Mutations in a minibinder against Purpureocillium protein PBN1

The target was protein PBN1 from Purpureocillium.

Target sequence: MHNIATTLTALVALAVGSSASAVRRDPGTYVGAFQTYDVEGCSFMPMCTRKVYGADVVRPRCHSFGDDYVGSVSLTDVGDGCEFFIYTDAACTVGRTKAAVNTCNNADRWKSWGMECAPGHY

Starting minibinder: QQEEITRILQERYGEGDEFRPSRLLREVVRDFLENPEKLSKYGSAEELVDAIEEEYERRERRERR

A model of the two together, with the target as the first chain:
């Protein structure tokens, strides 16, 4: 075999092997979905069903539910390497709760959320 | 049951990254879900949603008068 170190193809393959992770920061990448309810128990019909995309991970990192009265939240889908958090204050600092997929989360009032994703997953 | 109804309505009416049904629509859905006779009347979730839409439209027309 040639000793041209040389398996330049192998080095290129390693660089190419990073291609899935290199797409991190695509603002259009779907990373999950959740539903909000104005009652406890995620009952009846959600007041809002929201898809979450790569842009939502960092611009901003914290999202307020605004004037919505949110008594429960259900995470319906989450992308690999991502975790969904909800909070009882509007600035993502109090009551930090990690949501599990298809699990209902009750509070007196949820006020903010954030999707946190590892590098290369959005 | 509620999950299936929401999924079908989201497919029919969702726009972009949100589906935000009106309070009237959510009330109609709740009325159906709380009434076992209405739930058992329809053979599929899609038929149930069709009935919900019919009732929603009827109520919406009344409110516009």
């Amino acid at each position: 075999m040639h000793n041209i170190a040389t398996t330049l193809t192998a080095l290129v393959a390693l660089a190419v092997g990073s291609s899935a992770s290199a797409v991190r920061r695509d603002p259009g990448t779907y990373v999950g979905a959740f539903q909000t309810y104005d009652v406890e128990g995620c009952s009846f019909m959600p007041m809002c069903t929201r898809k979450v995309y790569g842009a939502d991970v960092v611009r901003p990192r914290c999202h307020s539910f605004g004037d919505d009265y949110v008594g429960s939240v259900s995470l319906t889908d989450v992308g690999d390497g991502c975790e969904f958090f909800i909070y009882t204050d509007a600035a993502c600092t109090v009551g930090r709760t990690k949501a599990a997929v298809n699990t209902c989360n009750n509070a007196d009032r949820w006020k903010s959320w954030g999707m946190e994703c590892a590098p290369g997953h959005y | 049951q509620q999950e299936e109804i929401t999924r079908i309505l989201q497919e029919r009416y969702g726009e972009g990254d949100e589906f935000r049904p009106s309070r009237l629509l959510r009330e109609v859905v709740r009325d159906f879900l709380e009434n076992p006779e209405k739930l058992s009347k329809y053979g599929s979730a899609e038929e149930l949603v069709d009935a919900i839409e019919e009732e929603y439209e009827r109520r919406e027309r009344r409110e516009r008068r």

All structures and binding effects described here were predicted by a model, and none was measured.

The first mutant, L9A/R26Y/V29A, was predicted to destabilize the complex severely relative to the starting design, which served as the template. Binder Leu9, Arg26 and Val29 had all rested against target Met45, and Arg26 had also touched Met47 and paired with Asp38. The mutant had no reliable pose, plausibly because the alanines left Met45 exposed and tyrosine could not form the salt bridge.

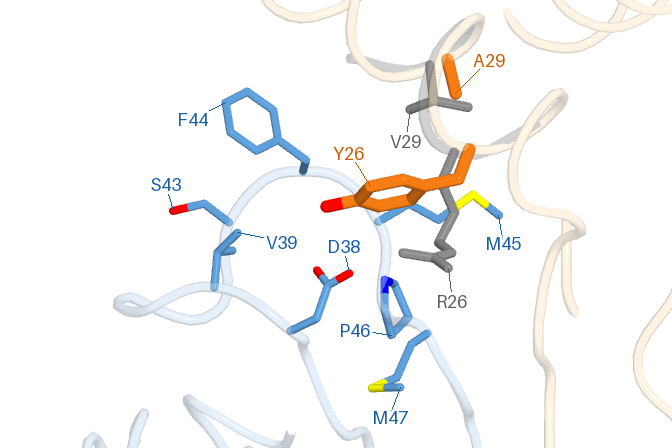
R26Y/V29A overlaid on the template's pose near target Asp38, Met45 and Met47, with old side chains gray, new ones orange and target residues blue. Only one of the repeated predictions is pictured each time, with dashes for its possible hydrogen bonds; some don't hold up in repeat predictions, and the text doesn't count them.

E18Q/P21K was much less likely to bind, by the model, and could not be placed with confidence. In the binder's loop, Glu18 had formed a salt bridge with target Arg50, while Pro21 lay against Met45. Losing either the negative charge or the rigid, nonpolar ring could have been responsible.

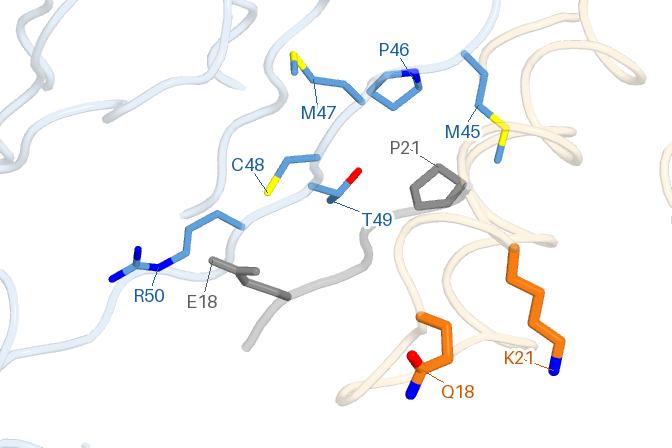
E18Q/P21K overlaid on the template's pose near target Met45 and Arg50.

D17N/F19L was expected to be a weaker binder. Binder Asp17 and Phe19 had made backbone hydrogen bonds to a target strand at Lys51 and Thr49, respectively, and the phenyl ring had touched Met45 and Thr49. Leucine may have filled that space less well, although the pose was uncertain and the two mutations could not be separated.

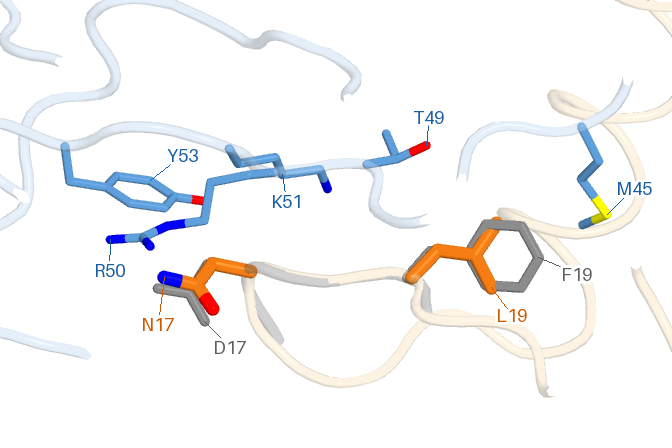
D17N/F19L beside target Met45, Thr49 and Lys51.

For G16Y/P21W, the model predicted strong destabilization and found no dependable pose. Binder Gly16 had made no steady contact, but glycine and proline both shape loops. Bulky aromatics may have distorted this loop or crowded target Met45, where Pro21 had sat.

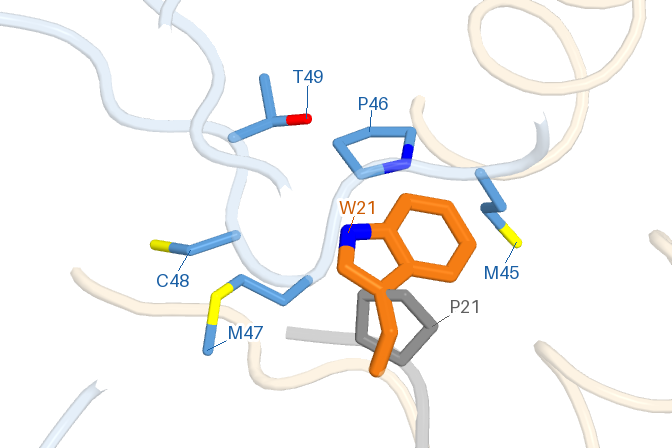
P21W overlaid on the template's pose near target Met45.

Q10H/R23K was expected to hurt. In the binder's first helix, His10 kept glutamine's contact with target Thr49 and reached Lys51, which binder Asp17 stopped packing against. In the second helix, Lys23 lost arginine's salt bridge to target Asp38, suggesting that positive charge alone did not preserve the pairing.

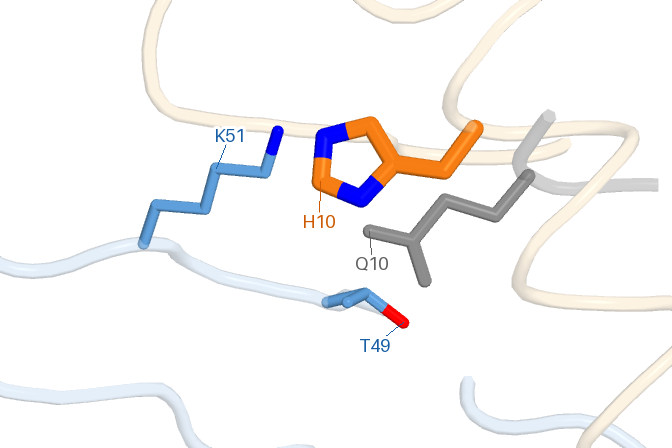
Q10H beside target Thr49 and Lys51.

D17E/R26I/V29D was expected to be a far weaker binder, and its placement was unresolved. It lengthened an acid already near target Asp56, removed binder Arg26's bridge to Asp38, and put a charge where Val29 had met Met45. Any of these could have been costly.

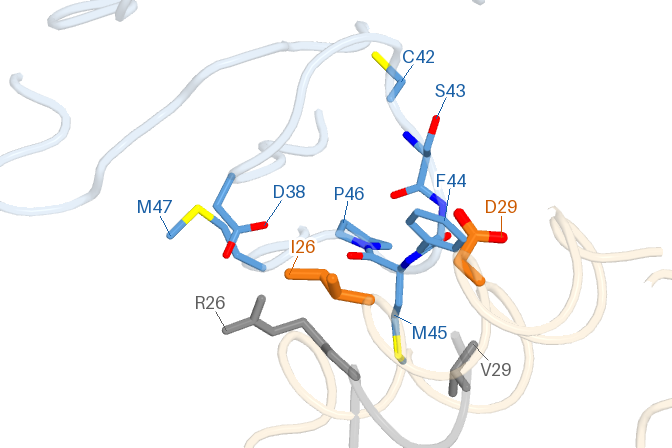
R26I/V29D overlaid on the template's pose near target Asp38, Met45 and Met47.

V29E alone was predicted to destabilize the complex. Binder Glu29 still touched target Met45, reached Phe44 and hydrogen-bonded to the Met45 backbone, while binder Arg30 gained a bridge to Asp38. However, binder Gln2 lost its hydrogen bond to target Tyr37. The new contacts probably did not repay the cost of taking a carboxylate out of water beside nonpolar side chains.

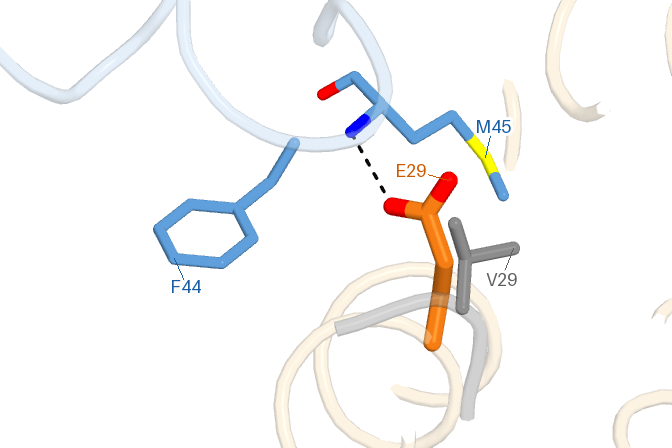
V29E beside target Phe44 and Met45.

By the model, E18W was far less likely to bind and had no settled pose. Binder Glu18 had lain against target Cys48 and Arg50, pairing with the latter's charge. The large, neutral indole apparently made a poor substitute for a flexible acid here.

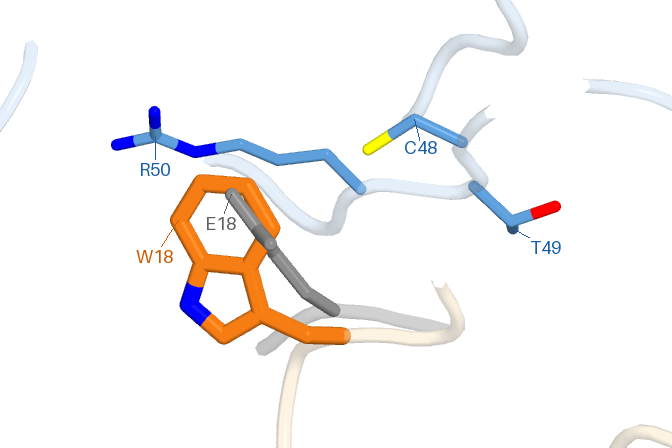
E18W beside target Cys48 and Arg50.

Q2L/T6I was predicted to stabilize the complex and became the template. In the binder's first helix, Leu2 gave up glutamine's hydrogen bonds to target Tyr37 and the Phe44 backbone but stayed against Phe44. Ile6 kept threonine's contact with Pro46 and added Met45. Binder Val29 gained contact with Phe44, while Leu9 and Glu34 lost their contacts. Together, the two hydrocarbon side chains probably suited this nonpolar loop better than polar ones.

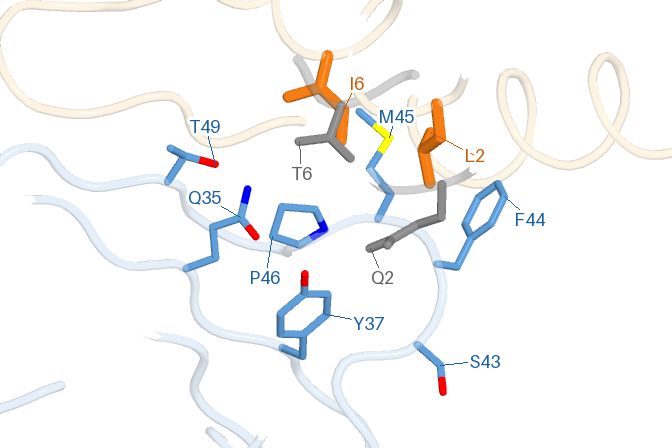
Q2L/T6I beside target Tyr37, Phe44, Met45 and Pro46.

F19W was expected to hurt. Binder Trp19 retained the backbone bond to target Thr49, but its ring lay against Thr49 instead of Met45. New interactions elsewhere, including a bridge from binder Asp17 to target Arg50, evidently did not compensate, pointing to the value of phenylalanine's fit against Met45.

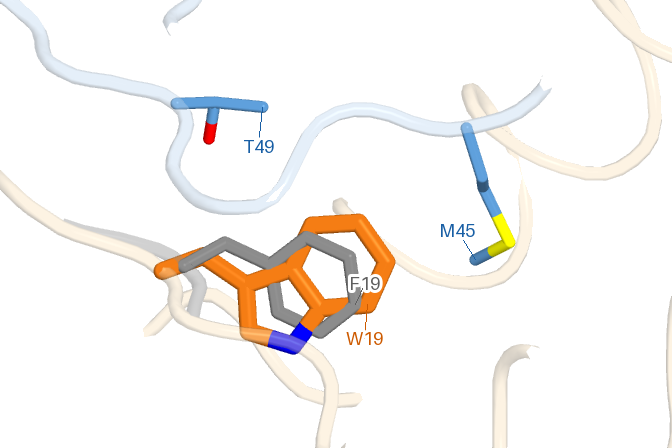
F19W beside target Met45 and Thr49.

L2E made the design much less likely to bind, by the model. Binder Glu2 only grazed target Phe44, which leucine had packed against. Binder Ile6 also lost Met45, and Val29 lost Phe44, as though one charge had loosened the whole hydrophobic cluster.

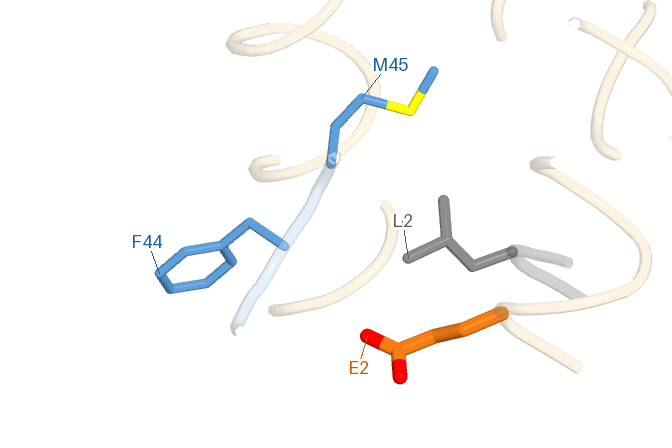
L2E beside target Phe44 and Met45.

The mutant Q10E was expected to be a stronger binder and was carried forward. In the template, binder Gln10 had merely brushed target Thr49 and Lys51, whereas Glu10 hydrogen-bonded to Thr49. A carboxylate is a stronger acceptor than an amide, which may explain the gain.

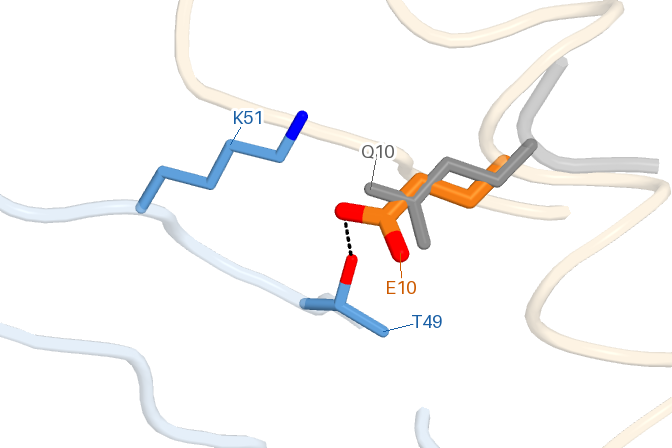
Q10E beside target Thr49 and Lys51.

Severe destabilization was predicted for E10R/E18D/R20N, with no trustworthy pose. It reversed the charge that binder Glu10 presented to target Thr49, shortened the acid paired with Arg50, and removed binder Arg20's salt bridge to Asp68. Their separate costs were unknown.

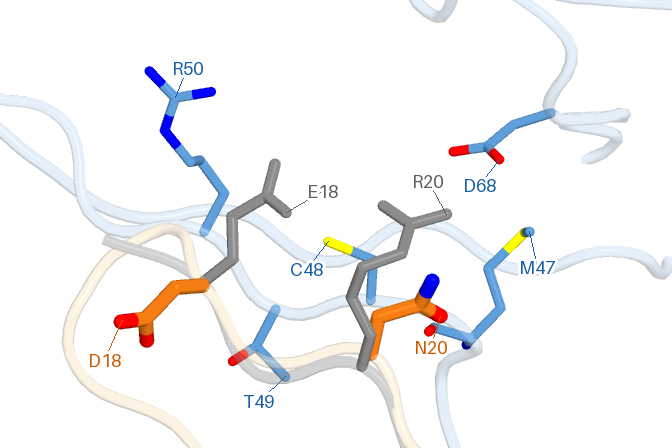
E18D/R20N overlaid on the template's pose near target Cys48, Arg50 and Asp68.

F19R was expected to hurt greatly. Binder Arg19 kept the backbone bond to target Thr49 but lost the packing on Met45. Binder Leu25 picked up contact with Met45, yet Leu2 left Phe44. As with tryptophan, the backbone bond alone seemed insufficient, and a charge was probably unwelcome here.

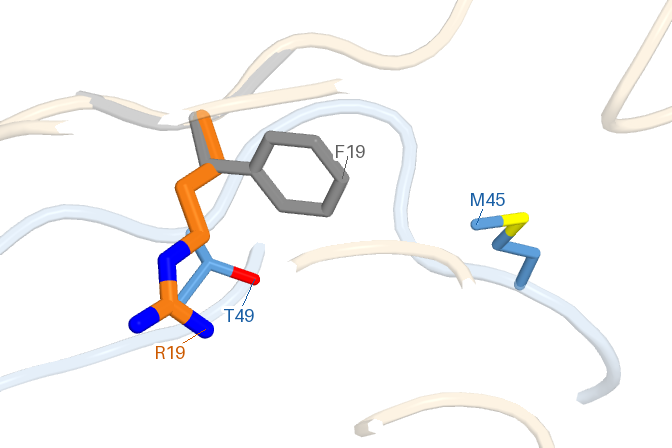
F19R beside target Met45 and Thr49.

D17G/E63R/R65Q was more likely to bind, by the model, and became the template. Binder Gly17 preserved the backbone bond to target Lys51, giving up aspartate's contact with Tyr53 but also its like-charge approach to Asp56. Relief of that repulsion was a plausible cause. Binder positions 63 and 65 made no steady target contact before or after, though an indirect contribution could not be excluded.

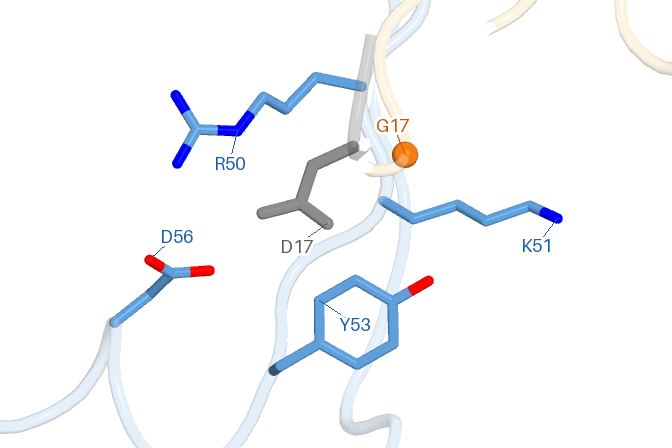
D17G beside target Lys51, Tyr53 and Asp56.

E10D/G17L/F19W was predicted to destabilize the complex markedly. Binder Asp10 still hydrogen-bonded to target Thr49, and Leu17 added contacts with Arg50 and Tyr53. However, Trp19 again missed Met45, while binder Arg26 lost target Met47 and Leu33 lost Phe44. Tryptophan had been unfavorable alone, but the other mutations may have added to the loss.

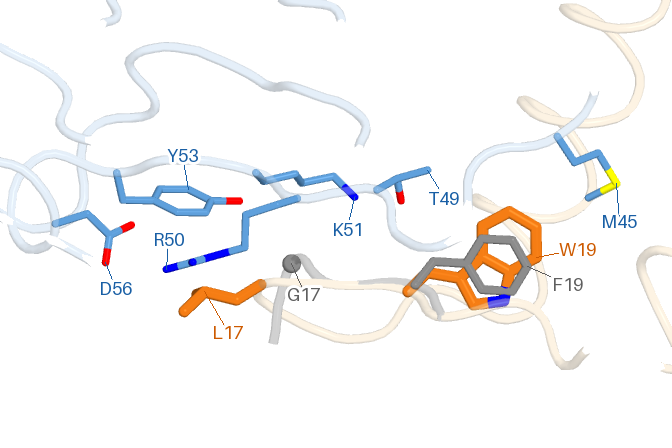
G17L/F19W beside target Met45, Thr49, Arg50 and Tyr53.

The best design carried Q2L/T6I/Q10E/D17G/E63R/R65Q. It was expected to be a far stronger binder than the starting design, and its interface was modelled with confidence.

Final sequence: QLEEIIRILEERYGEGGEFRPSRLLREVVRDFLENPEKLSKYGSAEELVDAIEEEYERRERRRRQ

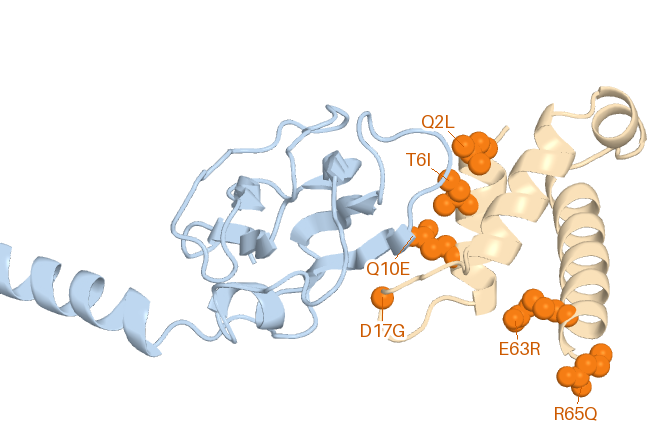
The final complex, with the target pale blue, the binder pale orange and the side chains that differ from the start as orange spheres.

The predictions favored a nonpolar cover for target Phe44, Met45 and Pro46, supplied by binder Leu2, Ile6, Phe19, Pro21, Val29 and Leu33, with help from Arg26 and Arg30. Along the adjoining target strand, they favored backbone bonds from binder positions 17 and 19 to Lys51 and Thr49, and a glutamate at position 10 to bond with Thr49. Binder Arg20 and Arg26 supplied salt bridges to target Asp68 and Asp38, though neither was mutated alone. Glu18 was also retained, lying against target Cys48, although its bridge to Arg50 was absent from the final model.

The predictions argued against acids at binder positions 2 and 29, arginine or tryptophan at 19, and tryptophan at 18. Less directly, they favored glycine over an acid at 17, near target Asp56. Extra contacts elsewhere did not appear to make up for disturbing the packing around target Phe44 and Met45.